# Fitting a helical minibinder to a sorting domain's strands

How can helices grip a β-sheet face on which greasy side chains lie among polar and charged ones? Covering the nonpolar groups releases water, but any polar group buried alongside them needs a new partner. The target posing this problem is the Por secretion system C-terminal sorting domain from Chryseobacterium, and the binder has 80 residues.

Target sequence: MISQGSFKDFSVKITSGLAVNDVNGPKTTEISIYPNPADTFVEVKNLKGKADYSIFSADGRLVQQGEIDANNRINVASLIKGMYVITLKDDKNTYNTKLIKK

Starting binder: SKSDDKKKAIRELFQIFVEMLDQVEELKEEGAGPEEIIAVREKYLERVEEWGKKNPEFKKRYDKYAKMIKEQIESLKKKN

In silico complex, binder last:
Amino acid sequence: MISQGSFKDFSVKITSGLAVNDVNGPKTTEISIYPNPADTFVEVKNLKGKADYSIFSADGRLVQQGEIDANNRINVASLIKGMYVITLKDDKNTYNTKLIKK
Amino acid sequence: SKSDDKKKAIRELFQIFVEMLDQVEELKEEGAGPEEIIAVREKYLERVEEWGKKNPEFKKRYDKYAKMIKEQIESLKKKN
Repeated sequence: MISQGSFKDFSVKITSGLAVNDVNGPKTTEISIYPNPADTFVEVKNLKGKADYSIFSADGRLVQQGEIDANNRINVASLIKGMYVITLKDDKNTYNTKLIKK
Repeated sequence: SKSDDKKKAIRELFQIFVEMLDQVEELKEEGAGPEEIIAVREKYLERVEEWGKKNPEFKKRYDKYAKMIKEQIESLKKKN
């Protein structure tokens, strides 16, 4: 009988990956945003100098873009409730993630 | 209608990209390294390109998504 093999496959699905740093605090230079879901603002963590951002709606439209510098917030108050993709790009790094507007 | 078909196609492409982002986030939470994250992004780059072959009228849109994926792959390769 080989039914025991299926339980081994189940255990493989449970990988032990303890996230070293979550979206709040990447270890080195990785840019991140919070809070997410967002109400009025998202903050950009680990930003060094200036960066460009772009926010895309589920319909594929660019709904907001701009330039930010260190410690700036992105004002998302004008976005309607929904799911978006945000891209942040500086001269060395590109980051994209799902943005949920409350 | 034609307008509804267009909206459905655009939504499909968006969902492919979001699915990639969800898988990448799961890998980061599991402590995966950059090679695993790059592999997921490469898988979804192929999915976006395959979607584009079936939907050539949306070339500007899927080119934009493909460009975003490629840029992230290159960024991860430079850091590691």

All structures and binding effects here are a model's predictions, presumably reasonable but never measured.

At the outset, the binder's helix 1 lies across target Met83, Val85 and Asn96 to Lys98, while helix 3 meets target Phe56 and Thr94. Each step mutates the baseline, the best binder so far.

## The rim and the central strands

What does S75Q do in helix 3? Computed binding goes up, making this the baseline. Binder Ser75 only grazes target Lys92, Asn93 and Thr94, whereas glutamine rests against the latter two and hydrogen-bonds to the Thr94 backbone. Its extra reach probably pays, although the binder shifts and gives up contacts with target Val85 and Asn96.

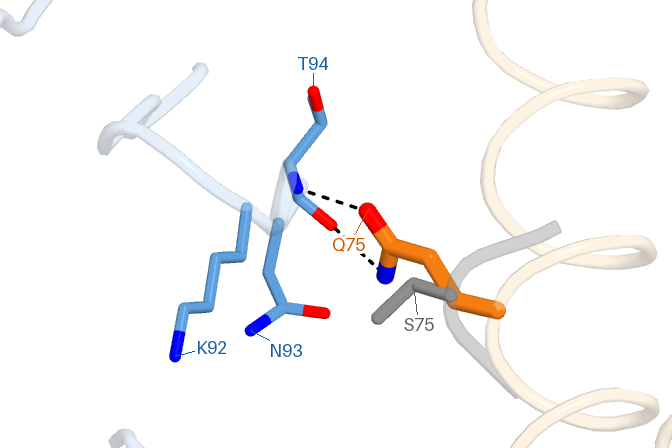
S75Q beside target Lys92, Asn93 and Thr94, with the old side chain gray, the new one orange and target residues blue, as in all close-ups. In every panel, a dashed line is a polar contact in that particular model; the text follows the consensus of the predictions, so the two can differ.

How does R11L/F17V fare in helix 1? It ranks worse and is dropped. Binder Arg11 loses its salt bridge to target Asp59, and Val17 scarcely reaches target Val85, where phenylalanine covered both Val85 and Asn96. Either loss could be responsible.

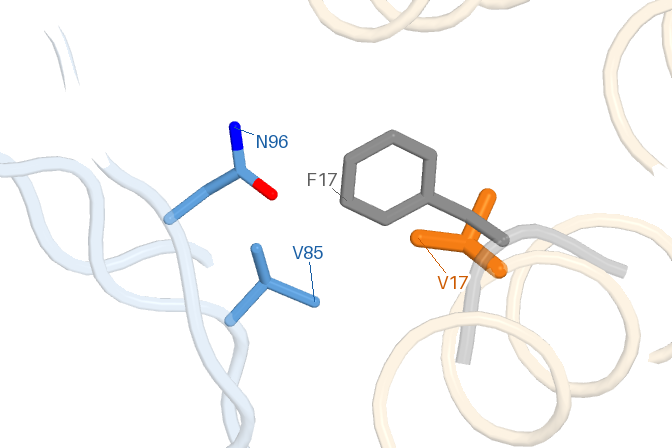
F17V with target Val85 and Asn96.

What follows from K53R/R61Y? The pair outperforms the baseline in silico and replaces it. Binder position 53 has no lasting target contact either way. At 61, a hydrogen bond to the target's Asp59 backbone gives way to tyrosine lying against Gly60, and the pose moves. Glycine leaves room for a flat ring, making Tyr61 the likelier, though unproven, contributor.

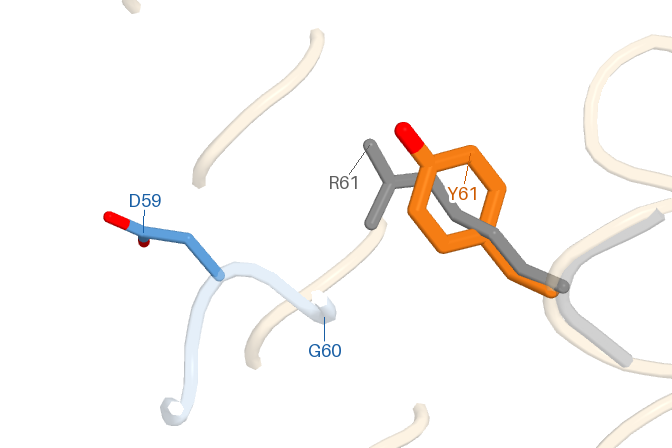
R61Y near target Asp59 and Gly60, with the old binder laid onto the new pose.

And D4A/K6R/K64L/Q72S? The modelled interaction gets stronger, and all four are carried forward. Binder positions 4 and 6 stay off the target. Leu64 meets target Phe56 as lysine did, but without bringing a charge to the ring. Ser72 trades a hydrogen bond to the target's Thr94 backbone for one to Asn96. Binder Met68 also settles against Phe56, and Arg41 regains its bond to Asn96. No single mutation can claim the gain.

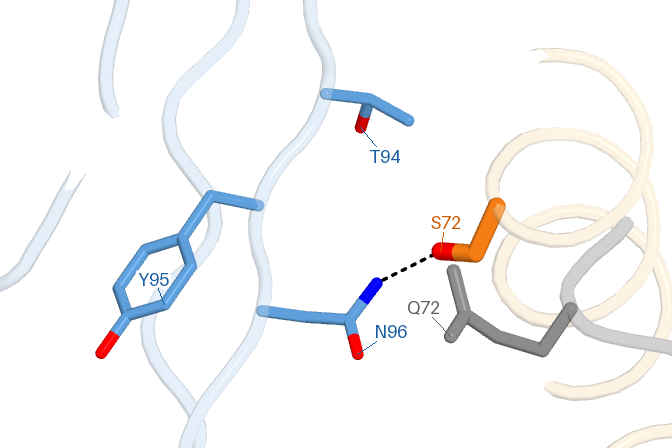
Q72S with target Thr94, Tyr95 and Asn96.

What happens with L21V/L64Q? Computed binding falls sharply, so the baseline stands. Binder Leu21 spans target Asn96, Thr97 and Lys98, but valine reaches only Thr97. Gln64 still meets target Phe56, while binder Met68 leaves it as the pose shifts. Thinner nonpolar cover at both sites is a plausible cause.

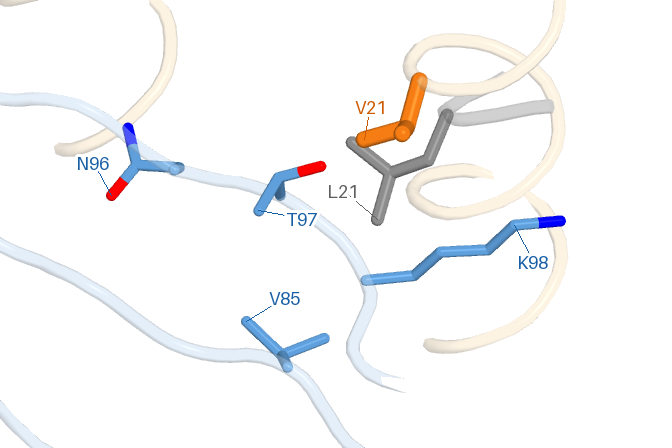
L21V with target Val85, Asn96, Thr97 and Lys98.

Where does F17Y/L21E/E30D/E71Y lead? It ranks far worse and is discarded. The model cannot place this binder reliably, so only the old contacts offer clues. Glu21 would put a charge where leucine lay on the target strand, Tyr17 would add a hydroxyl near target Val85, and Tyr71 cannot keep the salt bridge to target Lys89. Binder Glu30 had no stable contact to lose.

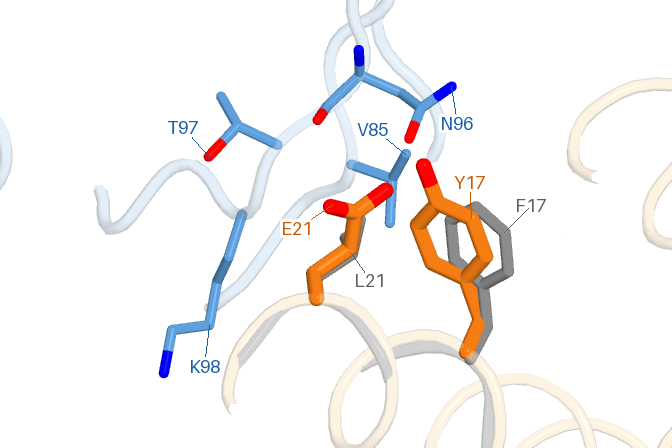
L21E and F17Y near target Val85, Asn96, Thr97 and Lys98, with the variant laid onto the earlier pose.

## The polar edge and outer helix surfaces

What is the effect of G52Q/S72Q? The ranking is about level, and the baseline is kept. Binder position 52 stays clear of the target. Gln72 hydrogen-bonds to target Thr94 instead of Asn96, suggesting that either polar side chain can serve here.

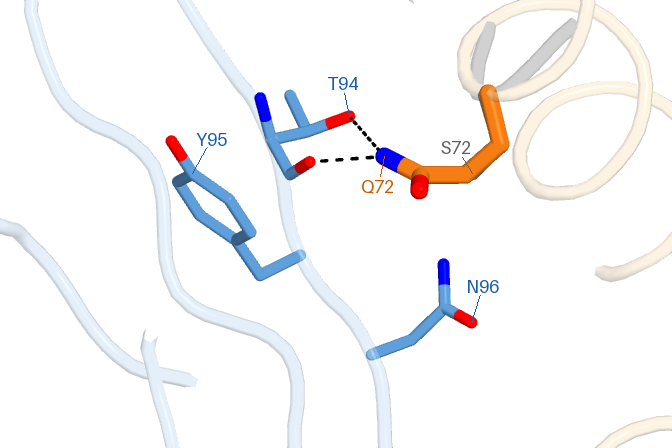
S72Q with target Thr94, Tyr95 and Asn96, with the old binder laid onto the new pose.

What about S3L, near the binder's N-terminus? Computed binding holds steady, and Ser3 stays. Neither side chain engages the target, so leucine has nothing there to bury itself against.

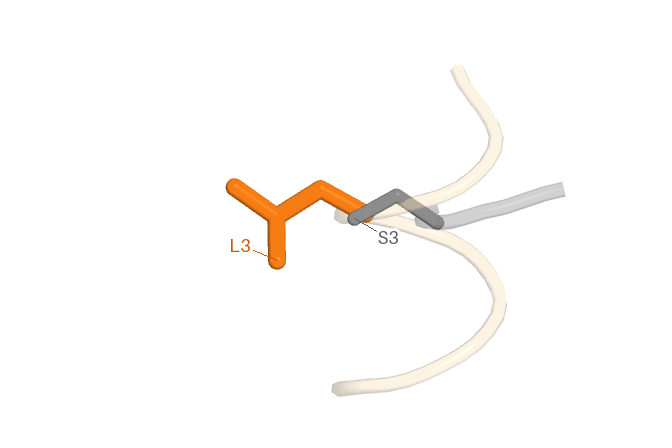
S3L, with no target residue close enough to draw.

How does Q15Y/K79R compare? It ties in silico, roughly speaking, and is not adopted. Binder position 15 finds no partner with either residue. Arg79 loses the hydrogen bond that lysine made to target Asn93, which therefore seems dispensable.

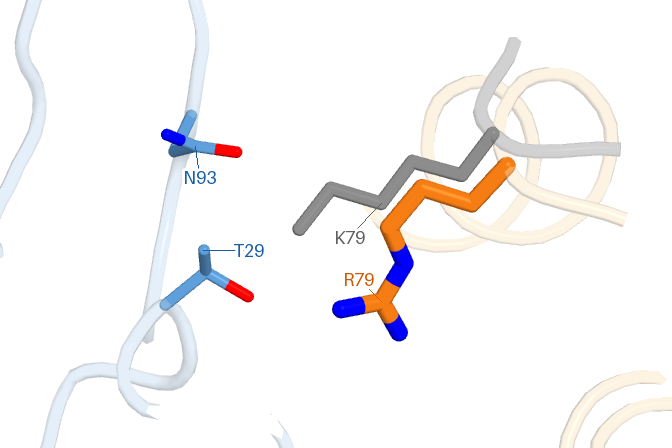
K79R with target Thr29 and Asn93.

## Around the target's Phe56 and Val85

What comes of I10R/F17L? The modelled interaction gets much weaker, and the pair is dropped. Binder Ile10 rested against target Asp59. Arginine hydrogen-bonds to that residue's backbone but brings its positive charge close to target Arg61. Leu17 still contacts target Val85, in a shifted pose. Repulsion, the missing aromatic ring or both may be to blame.

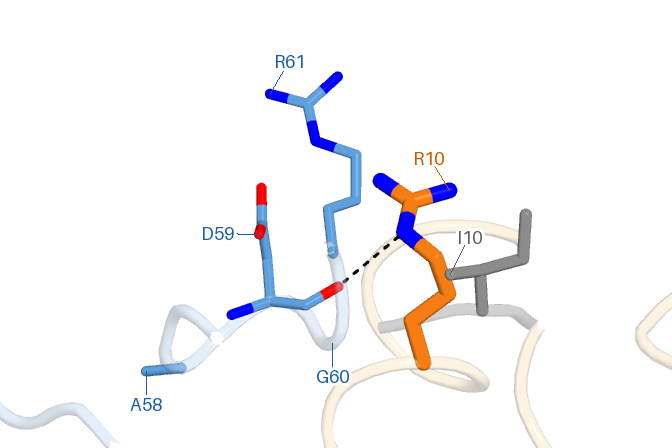
I10R with target Ala58, Asp59, Gly60 and Arg61.

What does E30Y do at the end of helix 1? It ranks about the same, leaving the baseline in place. The binder's glutamate has no regular partner, and tyrosine merely brushes target Val23, apparently too lightly to matter.

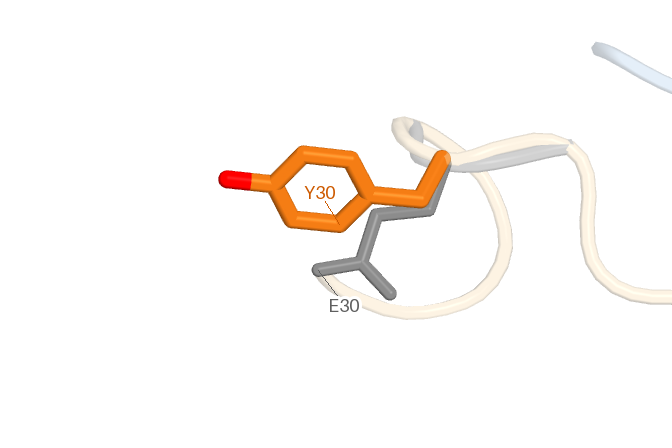
E30Y, with the old binder laid onto the new pose and no target residue close enough to draw.

And E25Y/M68Q? This pair underperforms badly in silico and is set aside. Binder position 25 remains out of contact. Met68 lies against target Phe56 and Thr87, whereas glutamine only skims Thr87 and Asn96. The binder shifts, losing its salt bridge to target Lys89 and its hydrogen bonds to Asn96. Replacing a flexible, greasy side chain with an amide is the likelier cause.

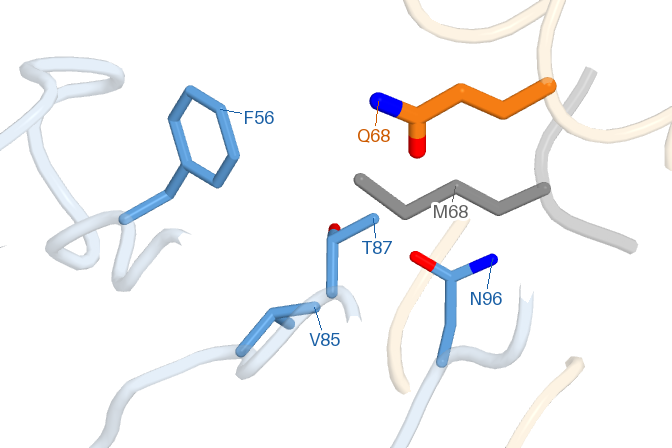
M68Q with target Phe56, Val85, Thr87 and Asn96.

How does Y65W fare in helix 3? Computed binding goes down, so Tyr65 stays. The binder's tyrosine hardly touches target Ser57, while tryptophan presses against target Phe56 and Val85. That looks like a gain, and the contacts do not explain the result.

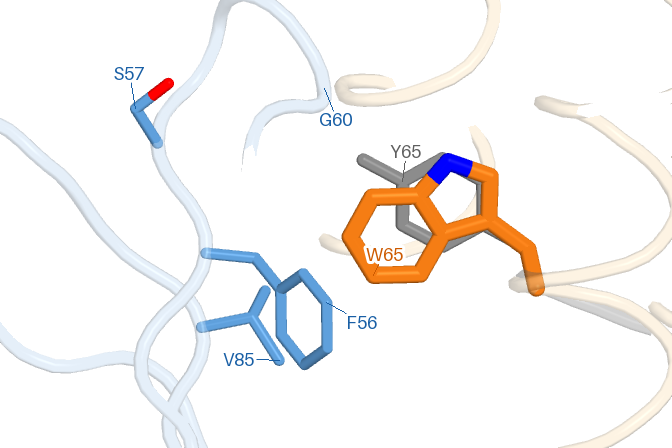
Y65W with target Phe56, Ser57, Gly60 and Val85.

## Helix faces and the connecting loop

What results from E30Y/R41D? The ranking barely moves, and the baseline is retained. Binder Tyr30 now rests on target Gln4 in a shifted pose, while Asp41 in helix 2 loses arginine's hydrogen bond to target Asn96. Since E30Y alone is neutral, that bond appears expendable, unless the new contact compensates.

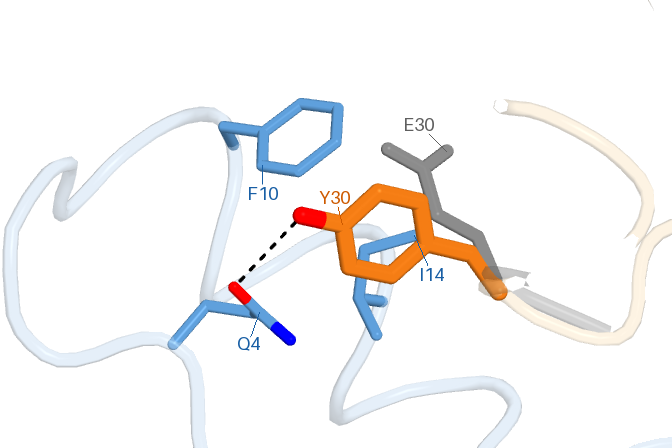
E30Y with target Gln4, Phe10 and Ile14, with the old binder laid onto the new pose.

What does V18R/G33D/S72P/Q75M bring? It ranks far lower and is not kept. No dependable pose emerges, so the causes are conjecture. Arg18 puts a charge where valine met target Met83, Pro72 may distort helix 3, and neither Pro72 nor Met75 can repeat the side-chain hydrogen bonds to target Asn96 and Thr94. Binder Gly33, in a loop, had no stable target contact.

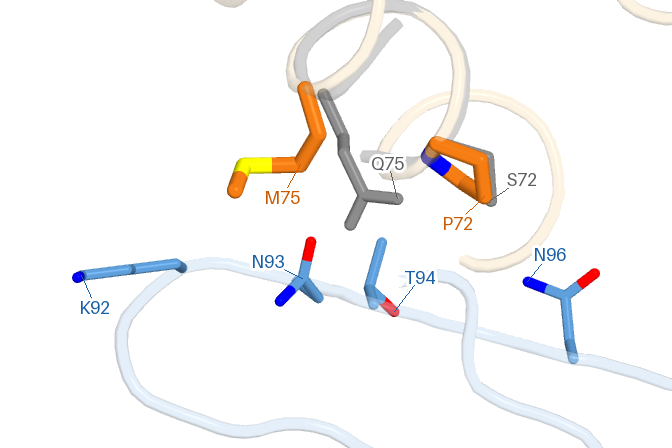
Q75M and S72P near target Lys92, Asn93, Thr94 and Asn96, with the variant laid onto the earlier pose.

What happens with F14W in helix 1? Computed binding drops steeply, and Phe14 stays. The binder's phenylalanine nestles among target Ser57, Ala58, Met83, Tyr84 and Val85. Tryptophan loses Tyr84 and shifts the pose, with binder Met68 leaving target Phe56 and Gln75 no longer lying against Thr94. The larger ring probably overfills the site.

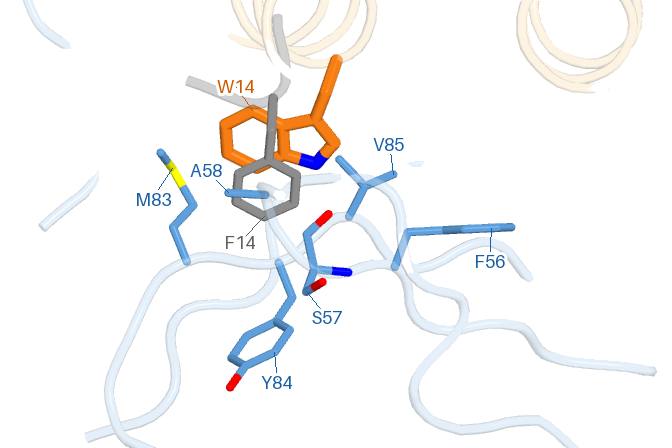
F14W with target Phe56, Ser57, Ala58, Met83, Tyr84 and Val85.

What about G31I, in the loop after helix 1? The modelled interaction weakens greatly, and glycine is retained. Binder Gly31 just brushes target Asn21, while isoleucine makes no lasting contact, and binder Met68 loses target Thr87. So small a direct loss explains little. Perhaps the turn needs backbone angles that a branched residue resists.

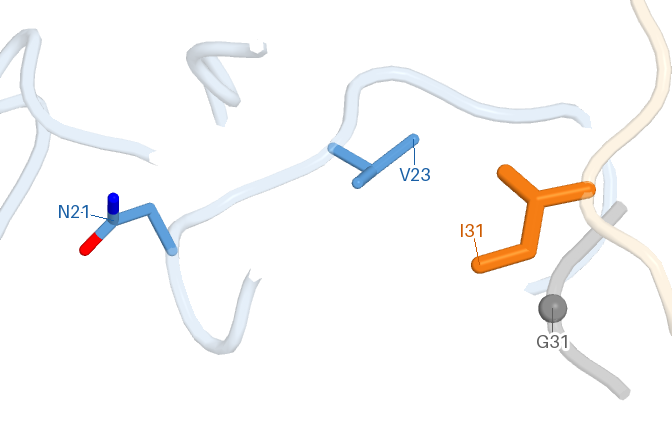
G31I with target Asn21 and Val23.

## What this target wants

The best design carries D4A/K6R/K53R/R61Y/K64L/Q72S/S75Q. It ranks far better than the start, with a confidently predicted interface.

Final binder: SKSADRKKAIRELFQIFVEMLDQVEELKEEGAGPEEIIAVREKYLERVEEWGRKNPEFKKYYDLYAKMIKESIEQLKKKN

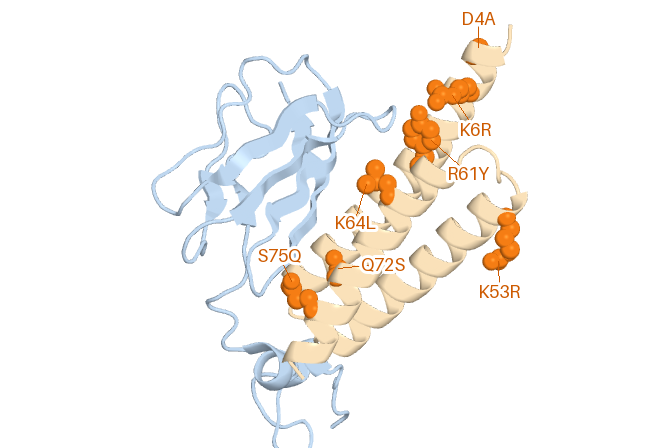
The whole final complex, with the target pale blue, the binder pale orange and side chains that differ from the start as orange spheres.

The predictions favor a closely fitted nonpolar center. Binder Phe14 sits among target Ala58, Met83 and Val85, flanked by Ile10, Phe17 and Val18. Binder Leu21 spans target Asn96 to Lys98, and Leu64 and Met68 cover target Phe56, with Tyr61 nearby on Gly60. Except for Phe14, the evidence for these positions comes from combined mutations.

At the rim, the model favors a long polar side chain at binder position 75, reaching the target's Thr94 backbone, and accepts serine or glutamine at 72. Binder Asp22, Lys28 and Glu71 form salt bridges with target Lys98, Glu30 and Lys89, though none is tested alone.

The predictions argue against tryptophan at binder positions 14 and 65 and isoleucine in place of Gly31. More tentatively, they discourage shrinking the central side chains or making them polar, placing a positive charge beside target Arg61, and putting proline in helix 3.